Interviewer: The target is an EthD domain-containing protein: MAKVIVIYDQPKDQEGFEKYYYNVHIPLVQKMPYLKSAEVHRVLQSQNTKDQLFLFDELQFDNPETLSQAMSSPEGIEVQGDVKNLMQYLRKPPVISIVE

The starting minibinder is: SPIIKLLTLAIKILQIILKLNADLYDLVEKAPDETFTPEEKRDMKEFFIEQMKKNEAEIKRLEAERKREEAKAKQ

Predicted complex (target, then binder):
């Protein structure tokens, strides 16, 4: 199992971020090949951090090979390029982690 | 070799992330001040520079490890 975890801090424009994220970004994510699930977790509370964590996106793949193939695909490249369009609503870039 | 394959995939993923960080750096640098304040631009650019340096160093470390594993496989 392999996952991409994307963590967004509190956006400077929450309404703009949510509108773009759910109406544009997530539909692009759903097009990636080999994607088993895309789970979005709205953060209710965080402890022991000075960050204002807002939203976690969890993309699941069967293994590192399918994750790499998805990220390298035309659809994956389009998702990656779309991150620039989210930046206008953010104060800091999202944190991206590759996990098992 | 399973380990050589895993190292190759890790390197490829880091190269993709390095490219993304470079593209975001260019975006932030060129953005108008109403999109990002000068302080936001400075903080984001410093973050991306640090991350790209870490990514490049990790890629080099993984490439060296892969080379050692490839040499073992030839014995």

Designer: All structures and changes in binding here are predicted, not measured.

Interviewer: Is binding lower or higher after the binder swap F48N?

Designer: Lower, by prediction. F48, in the second helix, rests against target P93, and with asparagine the binder cannot be placed reliably. A small polar amide probably makes a poor partner for the proline ring. The start remains the incumbent, the best design so far and the basis for the next variant.

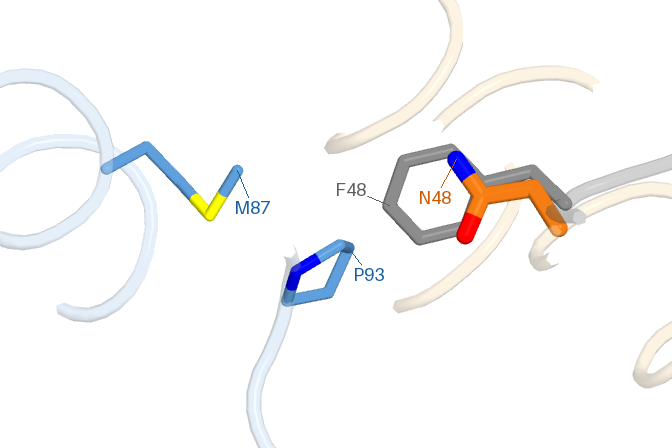
F48N beside target M87 and P93, with the old side chain gray, the new one orange and target residues blue. In every panel, a dashed line is a polar contact in that particular model; the description keeps to bonds found in a majority of the models.

Interviewer: Stronger or weaker for E40N?

Designer: Neither; predicted binding is about equal. This second-helix position trades a salt bridge with target K12 for a hydrogen bond to the backbone of target R91, and some packing appears elsewhere. The changes may offset each other, and E40 stays.

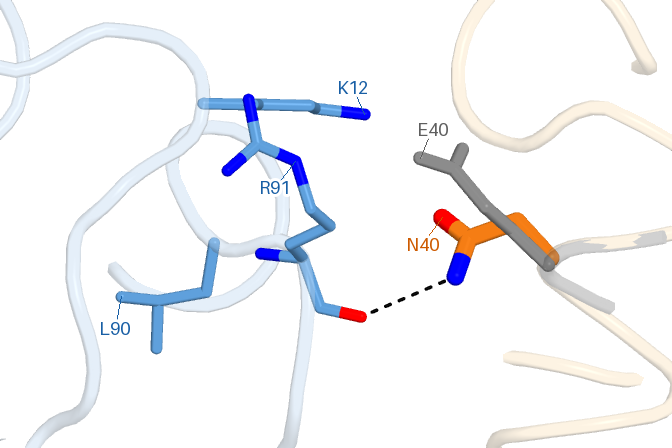
E40N with target K12, L90 and R91.

Interviewer: Is F36A predicted to bind more strongly?

Designer: No, more weakly. F36, in the binder's loop, lies against target M87. Alanine removes the ring and leaves the binding arrangement uncertain, suggesting that this nonpolar contact helps seat the loop.

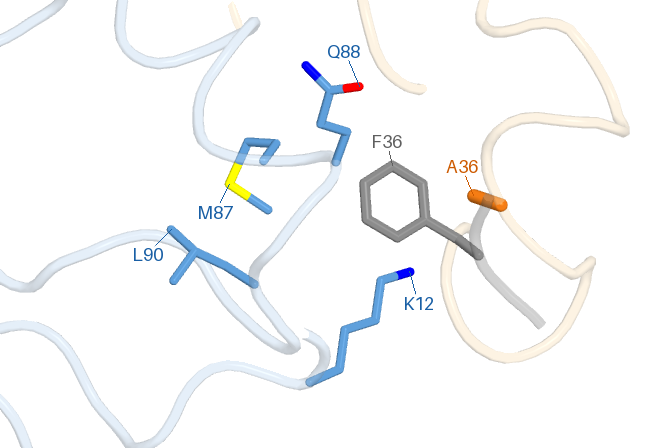
F36A with target K12, M87, Q88 and L90.

Interviewer: How does F36V affect the favorability of binding?

Designer: It goes down in the prediction, again without a dependable placement. Valine is nonpolar, but may be too short to reach target M87 as phenylalanine does. F36 stays.

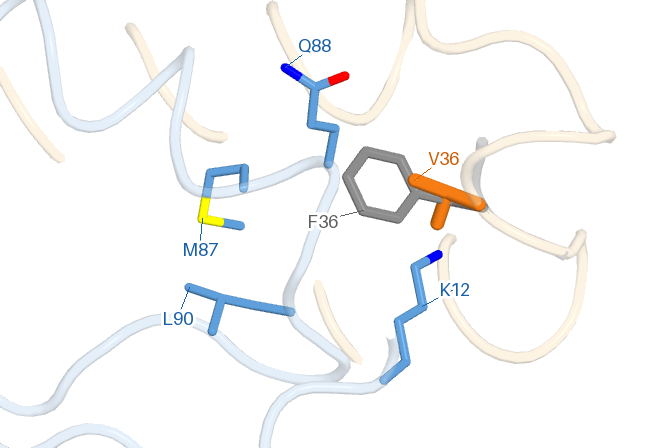
F36V, laid onto the earlier design's pose, near target M87 and Q88.

Interviewer: Is M44Y worse at binding than the incumbent?

Designer: Yes, it is predicted to be worse. M44, in the second helix, nestles among target M87, R91 and K92, whereas the tyrosine variant finds no convincing fit. A flexible chain may suit that spot better than a rigid ring, and methionine stays.

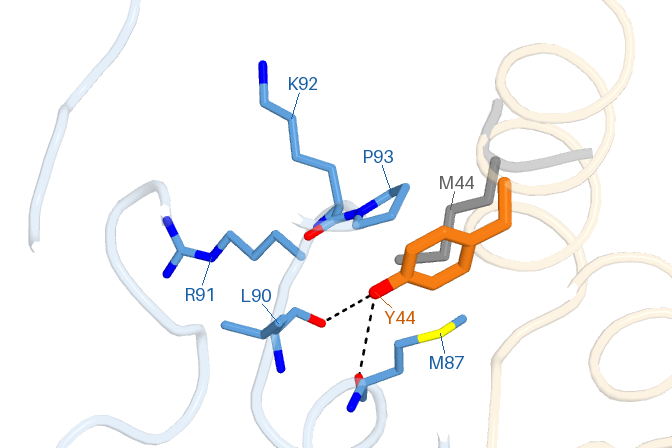
M44Y among target M87, R91, K92 and P93.

Interviewer: Does L24V lower or raise binding?

Designer: It lowers computed binding, so it is dropped. L24, in the first helix, contacts target V83 and K84. With valine the complex is uncertain, perhaps because the shorter side chain cannot span the gap.

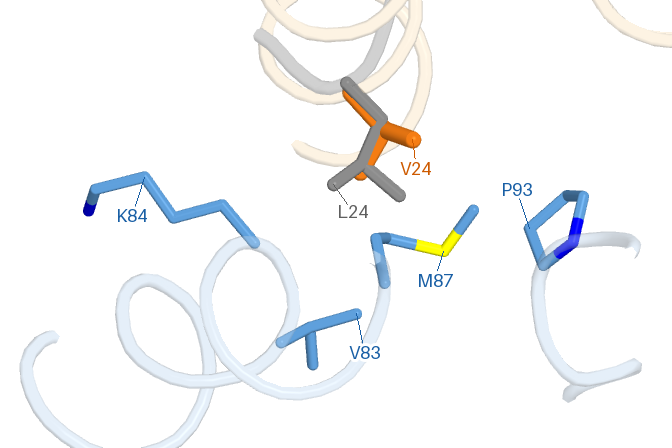
L24V with target V83, K84, M87 and P93.

Interviewer: Which word fits L6Y, stronger or weaker?

Designer: Stronger, as modelled. L6, early in the first helix, only grazes target P64, and tyrosine makes no lasting contact, so its own contacts don't explain the gain. Elsewhere, binder L20, M44 and F48 pick up target Q80, P93 and M87, respectively. This variant becomes the incumbent.

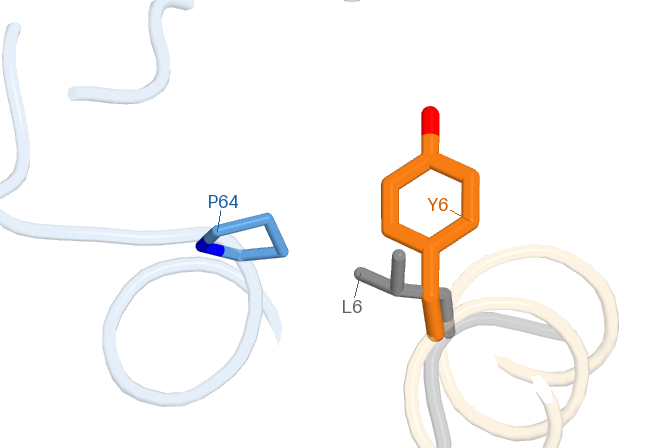
L6Y near target P64.

Interviewer: Is L24A expected to bind more strongly?

Designer: No, far more weakly, and L24 stays. Without leucine against target V83 and K84, the binder has no trustworthy placement. Together with valine's result, this suggests the position needs nonpolar reach.

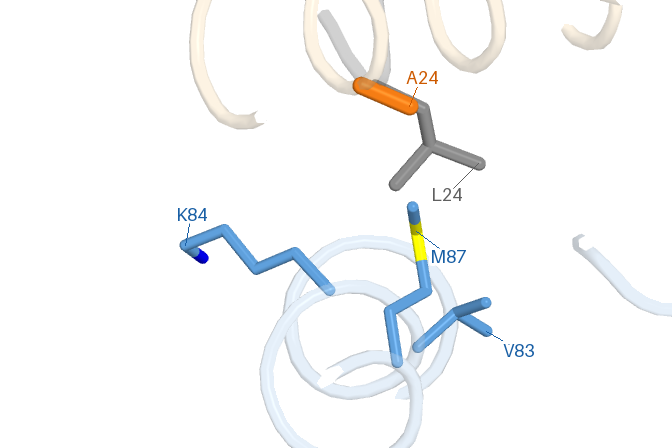
L24A with target V83, K84 and M87.

Interviewer: What does A10M do to the favorability of binding?

Designer: It goes up sharply in the prediction. Alanine at this first-helix position has no stable contact, while methionine just brushes target I98. Binder Y6 also settles against target P64, and binder I13 against target M71. The light direct contact hardly explains so large a gain; the helix may sit better overall. A10M is carried forward.

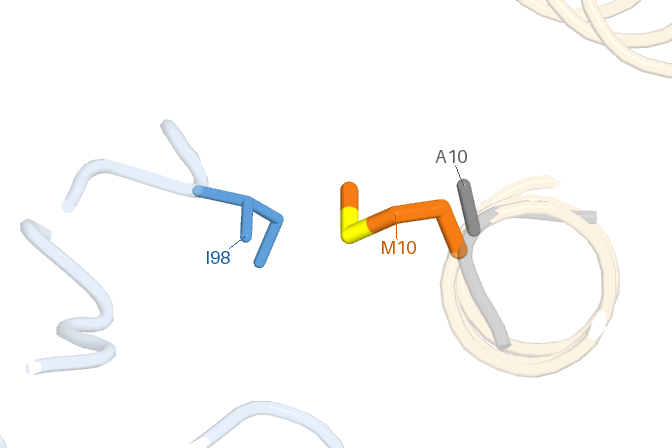
A10M near target I98.

Interviewer: Is the variant with I16M, I17L and F36W worse than the incumbent?

Designer: Yes, its computed binding is worse. In the first helix, M16 keeps target M71 and adds S72, while position 17 shifts from target I98 to I96. In the loop, W36 keeps target M87, loses Q88 and hydrogen-bonds to the L90 backbone. Binder Y6 and I13 lose their new contacts, and binder E40 its salt bridge to target K12. No single swap can be blamed, and none is kept.

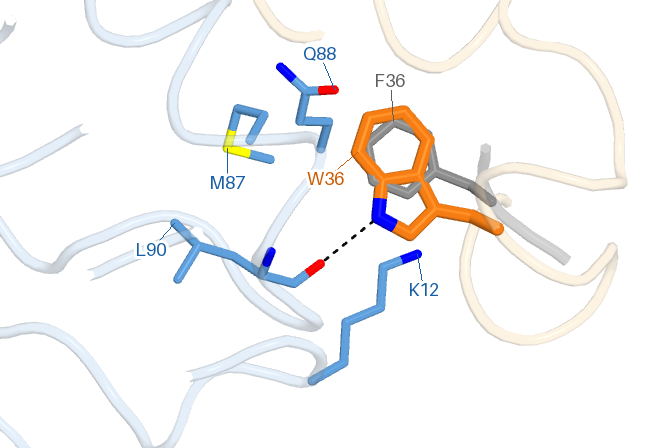
F36W with target K12, M87, Q88 and L90.

Interviewer: Is binding lower or higher after F48L?

Designer: Higher, by prediction. Leucine keeps target P93 but gives up M87, which binder L24 now meets. Binder I17 gains target I96, while binder M44 loses target K92. Given asparagine's result, position 48 seems to need a nonpolar side chain, though not a ring. F48L joins the incumbent.

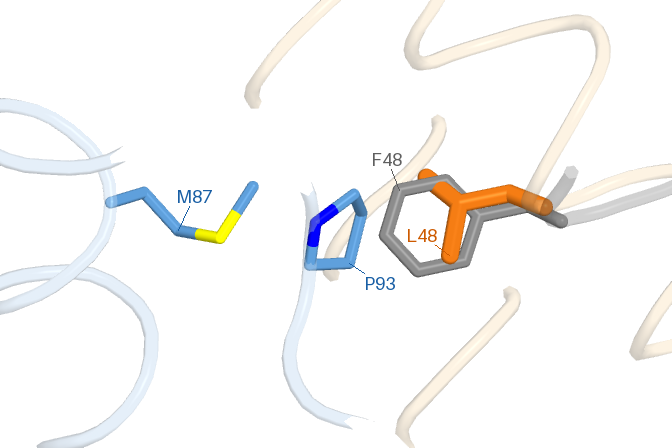
F48L beside target M87 and P93.

Interviewer: Stronger or weaker with Y6K, M10A and F36Y together?

Designer: Much weaker, as modelled. Positions 6 and 10 lose touch with target P64 and I98, and binder I13 loses target M71. Y36 contacts target K12 and M87 and hydrogen-bonds to the backbone of M87 and Q88. Removing two earlier gains plausibly explains the drop, so F36Y cannot be judged alone. The incumbent stands.

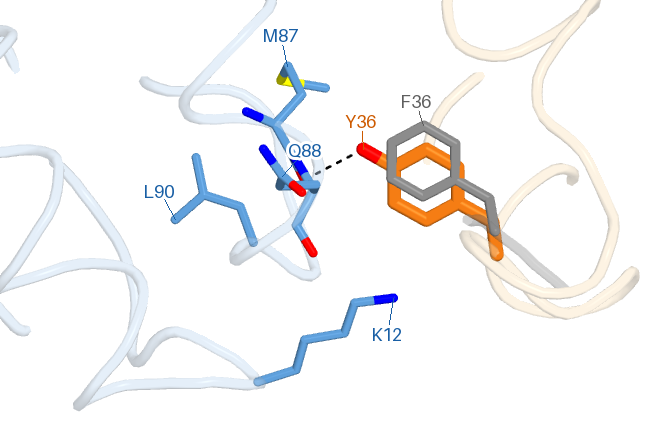
F36Y with target K12, M87, Q88 and L90.

Interviewer: Is M44Q predicted to bind more strongly?

Designer: No, more weakly. Methionine lies against target M87, R91 and P93. Glutamine instead hydrogen-bonds to the R91 backbone and leans on K92, while binder F36 loses target Q88. The polar bond apparently cannot repay the lost nonpolar packing, so M44 stays.

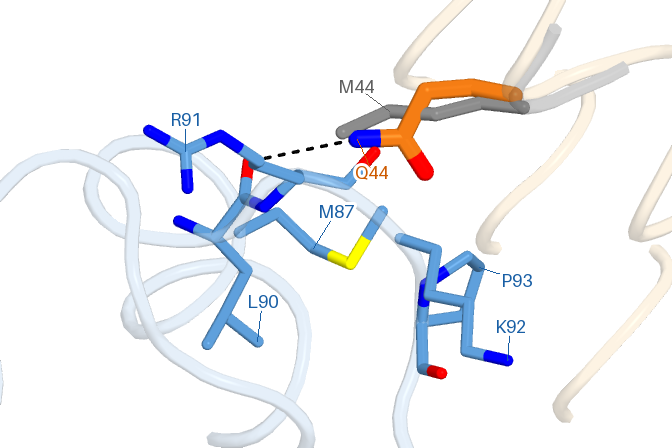
M44Q among target M87, R91, K92 and P93.

Interviewer: How do M10W, T35N and M44F together affect the favorability of binding?

Designer: It falls steeply in the prediction. W10 spreads across target A2, P64, L67, I98 and E100, and F44 adds target L90 and K92 to methionine's partners. In the loop, N35 loses threonine's backbone hydrogen bond to target K12 and its contact with Q88. First-helix contacts also shuffle, with binder Y6 losing target P64 and binder I17 trading target I96 for M71. The big rings may disturb the fit, but the swaps' effects cannot be separated. All are dropped.

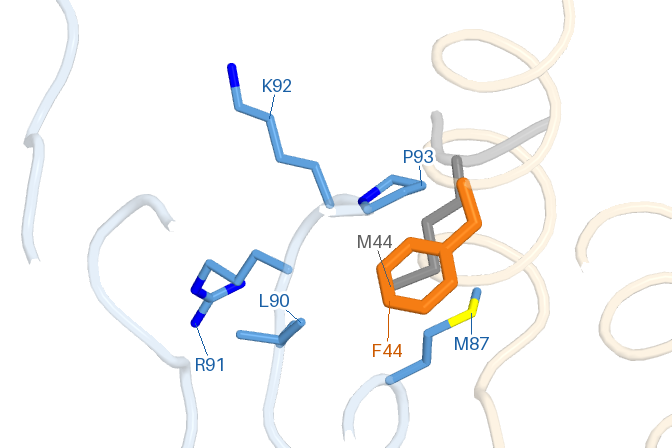
M44F among target M87, L90, R91, K92 and P93.

Interviewer: Is the variant with L9T, I16V and L20I worse than the incumbent?

Designer: No, it is predicted to bind better. All lie in the first helix. T9 keeps target P64 and hydrogen-bonds to E65, an acidic residue that leucine merely rests against. V16 keeps target M71 and adds Q80. I20 sits against target Q80 and I96, which leucine only skims. Binder M10 and I13 gain target P64 and binder F47 gains target V95, though binder K5 loses its salt bridge to target E65. These compact, branched side chains may fit more closely. They share the credit, and all are carried forward.

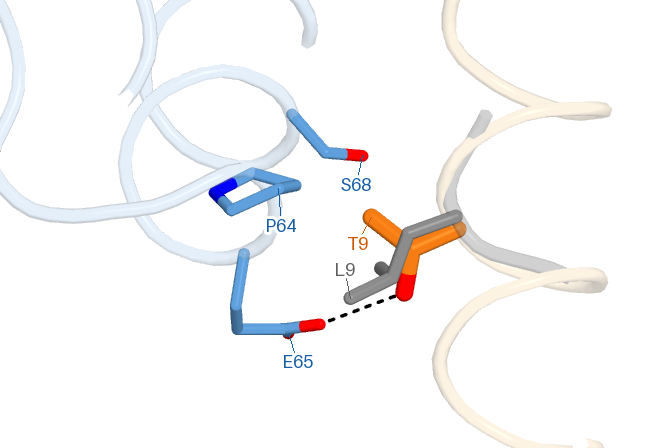
L9T with target P64, E65 and S68.

Interviewer: Lower or higher after Y6F?

Designer: Neither; computed binding is essentially the same. Phenylalanine keeps the ring against target P64 but lacks the hydrogen bond tyrosine now makes to target E100. That bond seems to add little, and Y6 stays.

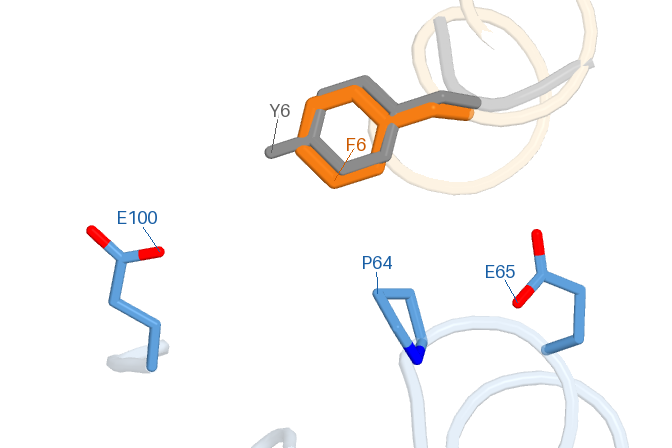
Y6F with target P64, E65 and E100.

Interviewer: And T35I, stronger or weaker?

Designer: About equal, by prediction. Both residues touch target Q88 and make the backbone hydrogen bond to target K12, so threonine's hydroxyl looks dispensable. The incumbent keeps T35.

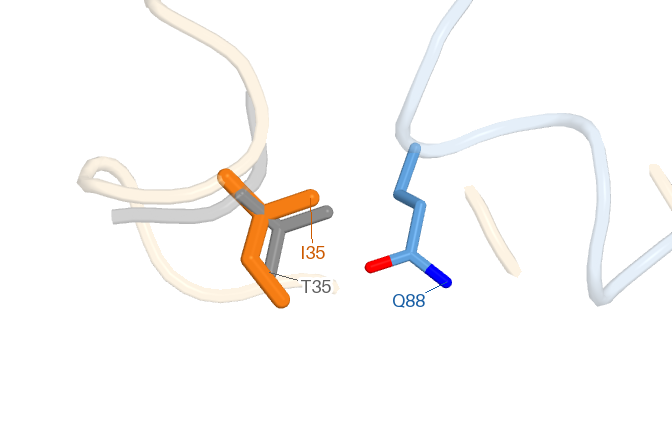
T35I beside target Q88.

Interviewer: Is the binder expected to hold more strongly with its own K12 swapped, as K12L?

Designer: No, it appears comparable. Either side chain at this first-helix position only grazes target S68. Binder K5 regains its salt bridge to target E65 as binder T9 loses its hydrogen bond there, possibly an even trade. The swap is not kept.

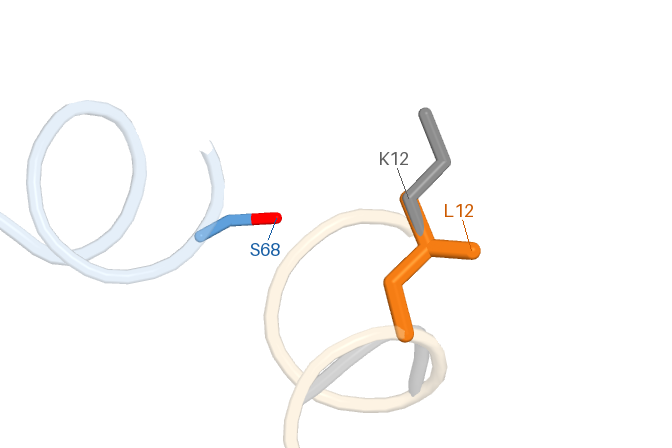
Binder K12L near target S68.

Interviewer: Which design is best overall?

Designer: The one carrying L6Y, L9T, A10M, I16V, L20I and F48L, predicted to bind far better than the start, with a confidently modelled interface. Its sequence is: SPIIKYLTTMIKILQVILKINADLYDLVEKAPDETFTPEEKRDMKEFLIEQMKKNEAEIKRLEAERKREEAKAKQ

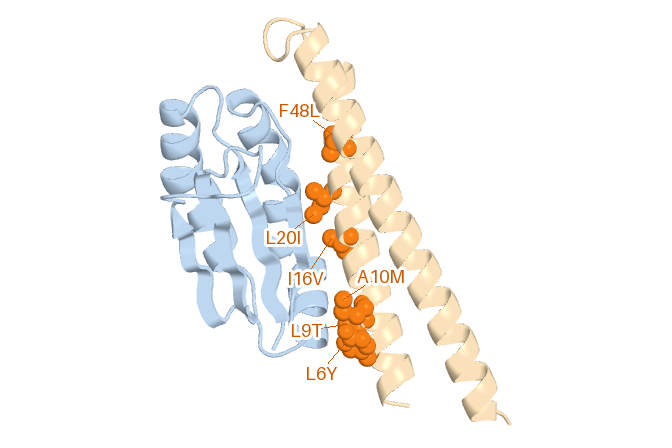
The whole final complex, with the target pale blue, the binder pale orange and side chains that differ from the start as orange spheres.

Interviewer: What does this target want from a binder?

Designer: The predictions favor a mostly nonpolar face with well-matched side-chain sizes. Around target P64, that means an aromatic ring at binder position 6 and methionine at 10. Binder I13 and I17 cover target I98, while T9, V16 and I20 are favored as a group, meeting target E65, M71, Q80 and I96.

Around target M87 and P93, the predictions favor leucine at binder positions 24 and 48, phenylalanine at 36 and flexible methionine at 44, with binder L27 and F47 alongside. Binder positions 12, 35 and 40 tolerate the single swaps tried. The things to avoid are shrinking 24 or 36, putting polar amides at 44 or 48, and placing tyrosine at 44. Extra bulk or hydrogen bonds offer no assured gain in predicted binding, especially when neighboring contacts are lost.